Designing a minibinder for an ImmA/IrrE family metallo-endopeptidase

The starting design is a 77-residue minibinder that lays its first helix against a largely helical patch of the target, an ImmA/IrrE family metallo-endopeptidase from Nocardioides. All structures and outcomes here come from a predictive model rather than from measurement, and real binding may differ.

Target sequence, possibly a single domain: MEINPWRRLRELAHVTLLWHDGGSMGHTSHRFQAISLRRGMTWAERRCTVQHELLHLERGWQPLGLRAKDEELVRRETSRLMLPSIETVGEAIAWSHSIEEAADELGVDVYVLRKRLRHLHPAERHYLSRRLTDD

Starting binder: MIELDKSYRSIWKHAMVFSIIEFPGSVVEILRIFRLSENEYLLKVNVYNEKTGKYADYEVYVRMADHELHLLKKNKL

A model of the two together, with the target as the first chain:
């Protein structure tokens, strides 16, 4: 199933989309129900960032002591949502000349691909290891 | 000890995935790979720590078993 964060954002009629210069790639205001995206990002970076910020909206406001943990959880879930099939990931890595090229082929920013690879289920790890050996 | 250039695609891809996992919070680049024995390799890895903004080079010794690389030893240079 292919994720479409822009369609999801459009479905949230009261969520405001804003743009900012410099700093973080994105942030979420729970108080104002707004997502702000940094200008100048690639298409892949923007779609991953929108998904990331949508997850923050979905999870709601977090106490200061839990925000680092919340950010980690959102990053992991973003990587799973954007890259649900380890088979697709494995093919992109197998045919690419670099991890950056694999991320481009997959339509994601490279940080999302790295995050996906750092949090593989045991069956996914086995599949990927075999796929890279069979090349 | 034999250096394996990037035409050895399988080991280079294994090394990259292994290094991404082994160095969380960092950006890794595989510089060189050497074959030490039938199933053991030395990876020369540049690691950029995104929190500190600093680079460090590592020598990473690994063994291939059951289609996976396993860490033997990791030395920061």
């Amino acid at each position: 199933m292919e994720i479409n964060p822009w369609r999801r954002l459009r479905e949230l009629a009261h969520v405001t989309l804003l743009w900012h210069d410099g700093g973080s790639m994105g942030h979420t205001s729970h108080r104002f129900q707004a997502i702000s995206l940094r200008r100048g990002m690639t298409w892949a970076e923007r779609r991953c960032t929108v998904q990331h910020e949508l997850l923050h909206l979905e999870r709601g406001w977090q106490p200061l002591g839990l925000r680092a943990k919340d950010e980690e959880l959102v990053r992991r879930e973003t990587s799973r949502l954007m890259l649900p099939s380890i088979e697709t990931v494995g093919e992109a890595i197998a045919w690419s000349h670099s991890i950056e090229e694999a991320a481009d082929e997959l339509g994601v920013d490279v940080y999302v691909l790295r995050k996906r690879l750092r949090h593989l289920h045991p069956a996914e790890r086995h599949y990927l290891s075999r796929r890279l050996t069979d090349d | 000890m034999i250096e394996l250039d990037k035409s050895y695609r399988s080991i280079w891809k294994h090394a990259m995935v292994f290094s991404i996992i082994e160095f969380p919070g960092s950006v890794v680049e595989i510089l060189r790979i050497f074959r030490l024995s039938e199933n053991e390799y030395l990876l020369k890895v540049n690691v950029y720590n995104e929190k500190t903004g600093k680079y460090a080079d590592y020598e990473v010794y690994v063994r291939m078993a059951d289609h996976e690389l396993h860490l033997l030893k990791k030395n920061k240079l």

Along that helix, the binder's Arg9, Ser10, Lys13 and His14 form hydrogen bonds with the target's backbone, Val17 rests against the target's Leu132, and Ile20 nestles among its Ile99, Arg114, Leu117 and Arg118. The binder's following loop and first strand run past those arginines, while its His67 and Glu68 meet the target around Ser129.

Residues numbered above 90 belong to the target, and all others to the binder. Each variant is built on and compared with the current lead, initially the starting design.

1. What happens when Ile21 to Leu, in the first helix, is paired with Ser26 to Asp, in the first strand?

Prediction: Affinity is much lower, and the starting design stays. Ile21 only grazes Leu117, Arg118 and Arg125, whereas leucine settles against Arg118. Asp26 lacks the hydrogen bond that Ser26's backbone makes to Arg118, and His14 loses its bond to Ser129's backbone. These losses may outweigh new contacts from Glu50 and His67, but neither swap can be blamed individually.

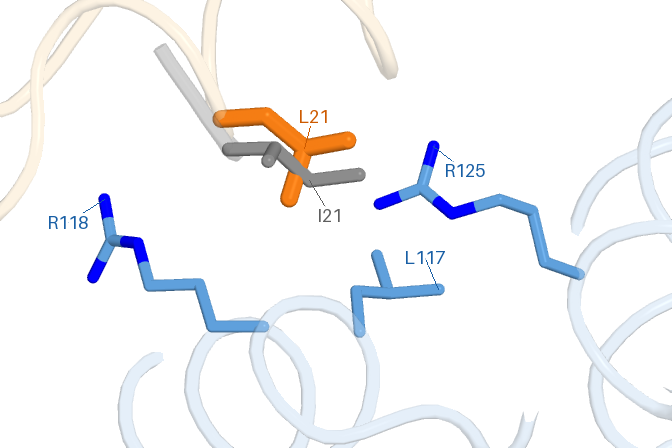
Ile21 to Leu, with the old side chain in gray, the new one in orange and the target's Leu117, Arg118 and Arg125 in blue. Each close-up shows one of several predicted models, with close polar atoms joined by dashes; the discussion ignores those that don't recur across predictions.

2. How does the binder fare with Ile20 to Val in the helix, Val28 to Thr in the first strand and His67 to Tyr in a loop?

Prediction: This variant is superior by the score, and all three swaps carry forward. Val20 keeps isoleucine's partners, Tyr67 lies against Ser129, Arg130 and Thr133 as histidine does, and neither residue at 28 steadily touches the target. Met16 gains contact with Ser98 and Ile99, and Glu50 with Tyr111, although Phe23's backbone loses its hydrogen bond to Arg118. The broader packing may help, but no single swap earns the credit.

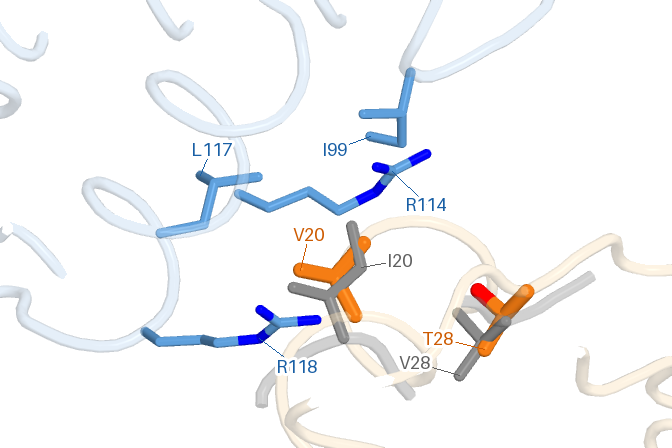
Ile20 to Val and Val28 to Thr, with the target's Ile99, Arg114, Leu117 and Arg118.

3. What does Val27 to Ala, in the first strand, do?

Prediction: It is expected to strengthen binding, and it joins the current lead. Valine leans on Arg114, which alanine hardly reaches. Glu50 gives up a hydrogen bond to Tyr111 and forms a salt bridge with Arg114, and Phe23 regains its bond to Arg118. The smaller side chain plausibly leaves room for the arginine to pair with the glutamate.

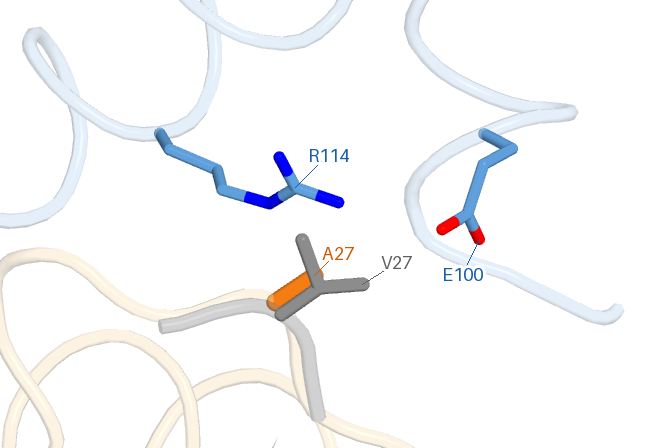
Val27 to Ala, beside the target's Glu100 and Arg114.

4. Does Glu68 to Gln, in the fourth strand, change the score?

Prediction: The score is about level, so the current lead stays. Glutamate forms a salt bridge with Arg125, while neutral glutamine only brushes Arg125 and Ser129. That charge pair apparently contributes little.

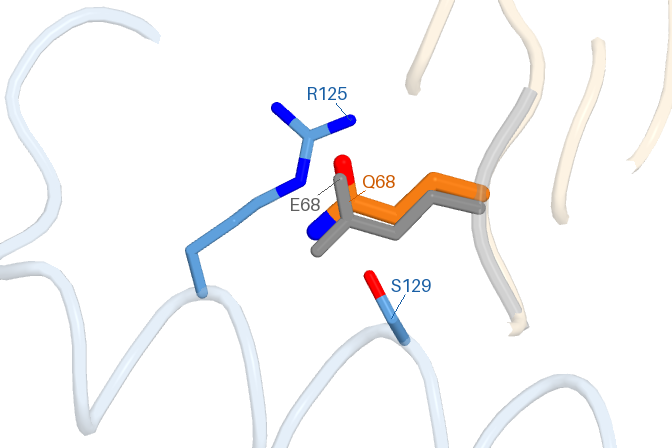
Glu68 to Gln, near the target's Arg125 and Ser129.

5. What follows from combining Ser26 to Asp with Tyr67 to Phe?

Prediction: The pair scores below the current lead and is dropped. Asp26 keeps the backbone bond to Arg118 this time, Phe67 keeps tyrosine's three neighbors, and Glu68 gains packing against Arg125. The contacts do not explain the decline, which could come from the new charge, the missing hydroxyl or both.

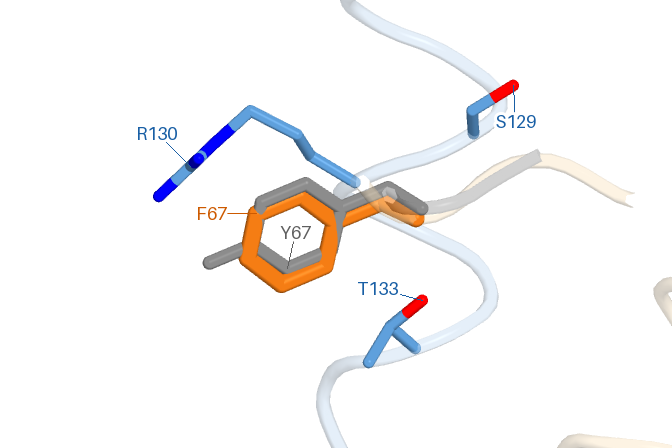
Tyr67 to Phe, beside the target's Ser129, Arg130 and Thr133.

6. What is the effect of Asn46 to His with Tyr48 to Gln, both in the second strand?

Prediction: Modelled affinity is higher, and both swaps are kept. Neither position holds a steady contact with the target, before or after. However, Glu50, in a nearby loop, adds a salt bridge with Arg118. The swaps may act indirectly by repositioning that glutamate, though their separate roles are unknown.

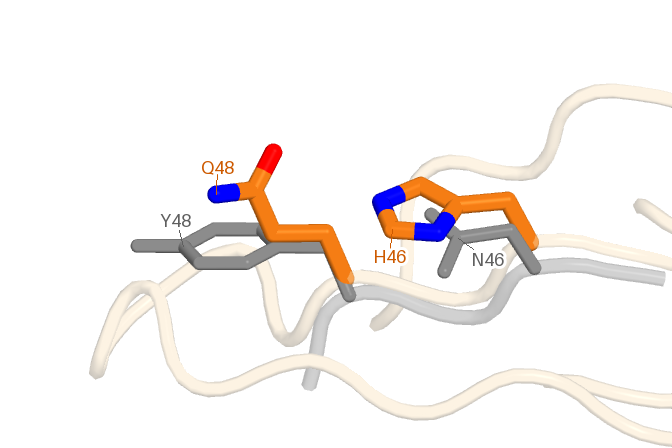
Asn46 to His and Tyr48 to Gln, with no target residue close enough to be drawn.

7. How does Ser26 to Glu compare?

Prediction: Computed affinity is essentially unchanged, and serine stays. Both residues bond to Arg118 through the backbone, which needs no particular side chain. Negative charge here is therefore not automatically a gain or a penalty, even beside an arginine.

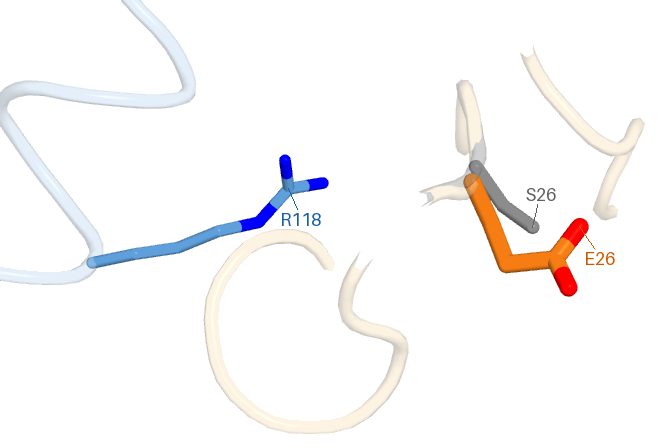
Ser26 to Glu, next to the target's Arg118.

8. What comes of Arg9 to Glu, in the first helix?

Prediction: The variant scores about the same and is not adopted. Arginine makes a hydrogen bond to Ala94's backbone and a salt bridge with Asp135. Glutamate makes neither and brings a like charge close to Asp135. Although that looks unfavorable, the result suggests that this position carries little of the interface.

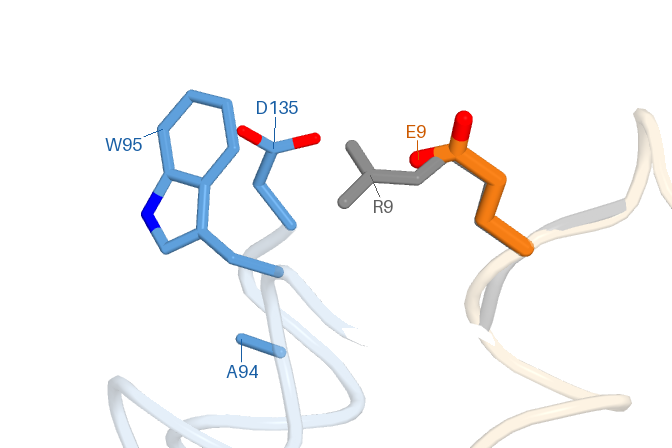
Arg9 to Glu, with the target's Ala94, Trp95 and Asp135.

9. Where do two loop swaps, Pro24 to Asn and Glu50 to Tyr, leave the design?

Prediction: Together they are expected to weaken binding greatly, and both are discarded. Asn24 touches and hydrogen-bonds to Arg118, which proline scarcely meets. Tyr50 still lies against Tyr111 and Arg114 and makes a hydrogen bond to the latter, but both of glutamate's salt bridges disappear. His14, Met16 and Phe23 each lose a contact too. The missing charge is a plausible cause, though removing proline may also loosen its loop.

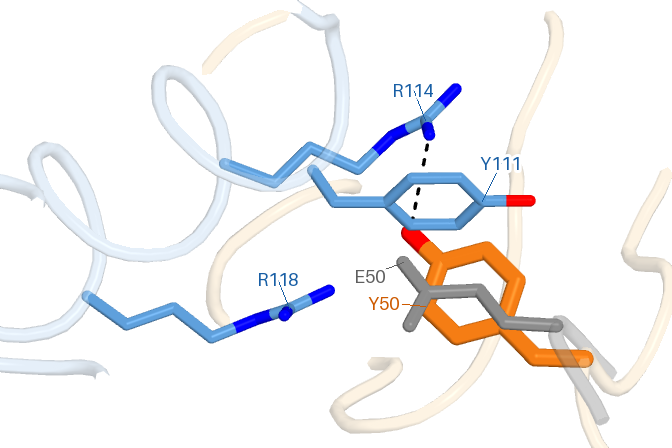
Glu50 to Tyr, among the target's Tyr111, Arg114 and Arg118.

10. What about Lys13 to Tyr, in the first helix?

Prediction: It is far inferior by the score, so lysine stays. Both side chains touch Ala94 and Leu132, but lysine's hydrogen bond to Ser96's backbone gives way to one between tyrosine and Ala94's backbone. Met16 also parts from His97. A flexible, positively charged side chain probably suits the backbone carbonyls at this helix end better than a bulky ring does.

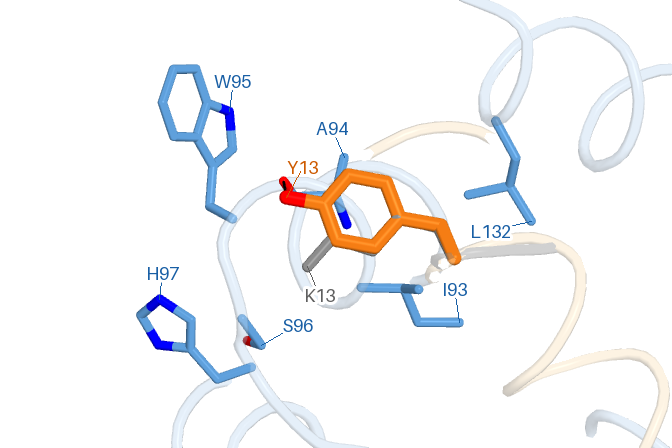
Lys13 to Tyr, with the target's Ala94, Ser96, His97 and Leu132.

11. What does Glu68 to Gln do now that the current lead carries His46 and Gln48?

Prediction: The score again hardly moves, and glutamate remains. Here Glu68 rests against Arg125, whereas glutamine forms a hydrogen bond with Ser129, and neighboring Tyr67 loses one to Arg130. The exchanged polar contacts may roughly cancel.

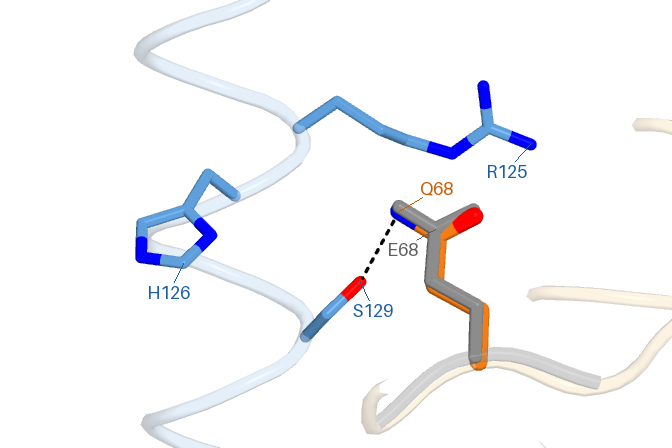
Glu68 to Gln, near the target's Arg125, His126 and Ser129.

12. How does Val20 to Ile, restoring the starting residue, turn out?

Prediction: Expected affinity is much the same, and valine is retained. Either branched side chain contacts Ile99, Arg114, Leu117 and Arg118, and the backbone bond to Arg118 persists. Met16's contact with His97 and Phe23's bond to Arg118 vanish at little apparent cost. This hints that valine alone does not account for the gain in variant 2.

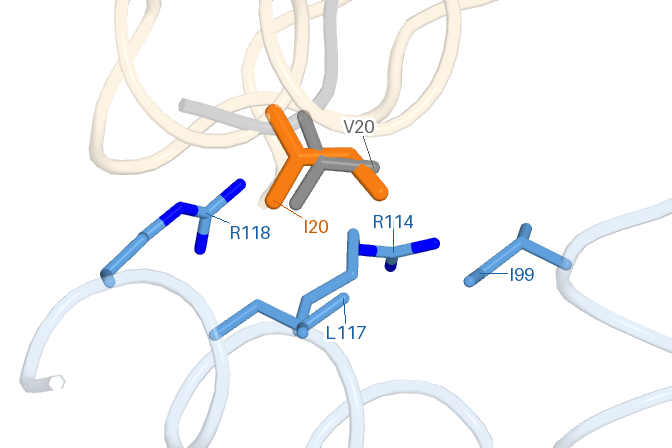
Val20 to Ile, among the target's Ile99, Arg114, Leu117 and Arg118.

13. What is the result of Glu68 to Leu?

Prediction: The variant scores far below the current lead and is rejected. Glutamate lies against Arg125, but with leucine the model cannot place the binder reliably, so its contacts are uncertain. Since glutamine is tolerated, the trouble is more likely a nonpolar group in polar surroundings than the lost charge.

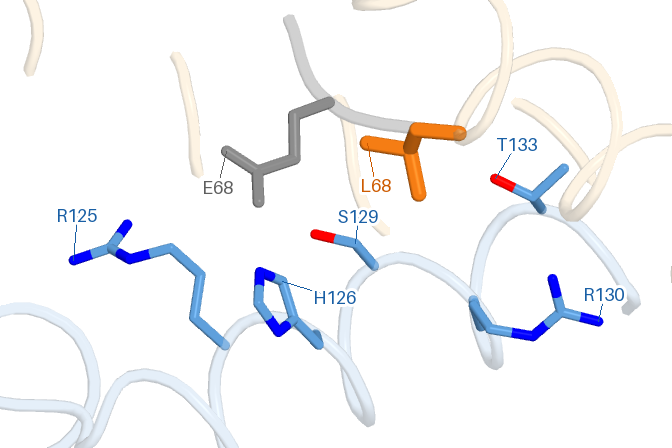
Glu68 to Leu, laid onto the current lead's pose, with the target's Arg125, His126, Ser129, Arg130 and Thr133.

14. What happens with Val20 to Ala, Ala27 to Val and Glu50 to Lys together?

Prediction: The combination is predicted to weaken binding sharply, and none of it is kept. Ala20 retains only Ile99 of valine's four partners, and Val27 merely skims Glu100 and Arg114. Lys50 touches Tyr111 but cannot form salt bridges with arginines. Ile21 gains contact with Leu117, yet the backbone bonds from positions 20, 23 and 26 to Arg118 all go. Lost packing, reversed charge and the undoing of variant 3 could each contribute.

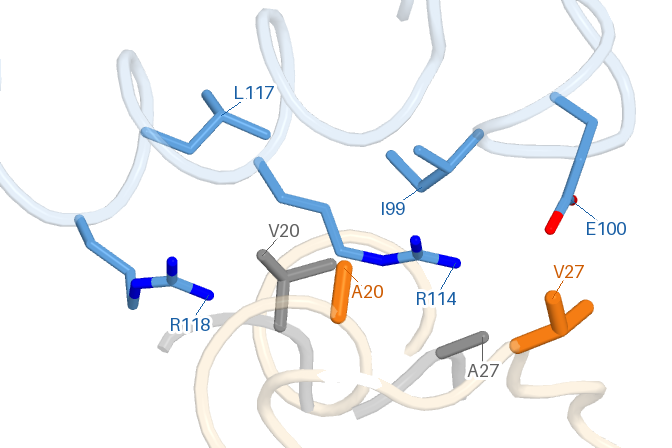
Val20 to Ala and Ala27 to Val, with the target's Ile99, Glu100, Arg114, Leu117 and Arg118.

15. How does the design respond to Ile21 to Val, Gly25 to Ala in the loop after the helix, and Ser26 to Asn?

Prediction: Modelled affinity is lower, and the current lead stands. Positions 21 and 25, previously only in light contact, gain backbone hydrogen bonds to Arg118 and Arg114 respectively. Asn26 trades serine's bond to Arg118 for contact with Tyr111. Meanwhile Val20 loses its packing with Arg118, and Glu50 loses Tyr111 and its Arg114 salt bridge. The new bonds seem not to repay this rearrangement, which cannot be traced to one swap.

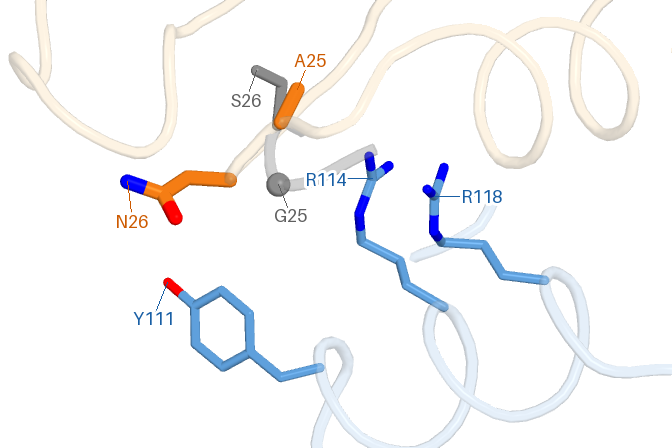
Ser26 to Asn and Gly25 to Ala, with the target's Tyr111, Arg114 and Arg118.

16. How do Val20 to Ile, Ser26 to Ala and Glu68 to Asp perform together?

Prediction: They roughly tie with the current lead, which is kept. Ile20 holds valine's partners, and Ala26 preserves the backbone bond to Arg118. Where glutamate simply rests on Arg125, Asp68 forms a salt bridge with it and also touches and hydrogen-bonds to Ser129. Met16 loses His97. The result fits the tolerance already seen at these positions, though opposing effects could be hidden.

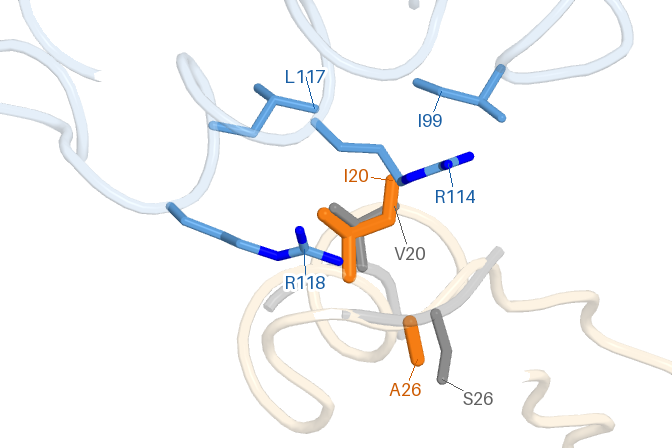
Val20 to Ile and Ser26 to Ala, with the target's Ile99, Arg114, Leu117 and Arg118.

The best design overall is variant 6, which scores far above the start and has a confidently predicted interface. It carries Ile20 to Val, Val27 to Ala, Val28 to Thr, Asn46 to His, Tyr48 to Gln and His67 to Tyr.

Final binder: MIELDKSYRSIWKHAMVFSVIEFPGSATEILRIFRLSENEYLLKVHVQNEKTGKYADYEVYVRMADYELHLLKKNKL

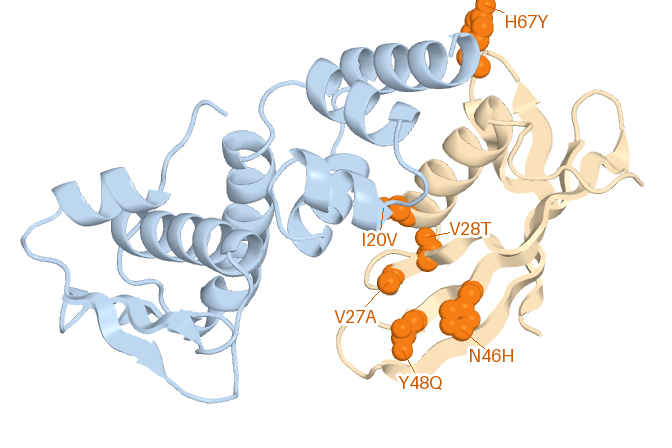
The final complex, with the target in pale blue, the binder in pale orange and the side chains that differ from the start as orange spheres.

For this target, the predictions favor a helix that combines backbone recognition with nonpolar packing. The binder's Lys13 reaches the backbone of the target's Ser96, and Ser10 and His14 bond around Ser129, Leu132 and Thr133. Met16 covers His97 to Ile99, Val17 meets Ile93, Leu128 and Leu132, and valine or isoleucine at 20 sits between Ile99 and Leu117.

Around the target's Arg114 and Arg118, the favored arrangement has glutamate at 50, a small residue at 27 and a backbone positioned to accept hydrogen bonds. His46 and Gln48, as a pair, appear to help indirectly. Tyr67 covers Ser129, Arg130 and Thr133, and position 68 prefers a polar side chain, charged or not. Position 9 tolerates charge reversal, and 26 accepts serine or glutamate.

The predictions argue most directly against tyrosine at 13, leucine at 68 and valine in place of alanine at 27. With less certainty, because these swaps appear only in combinations, they also disfavor alanine at 20, aspartate at 26, reworking positions 21, 24 and 25, and giving up the negative charge at 50.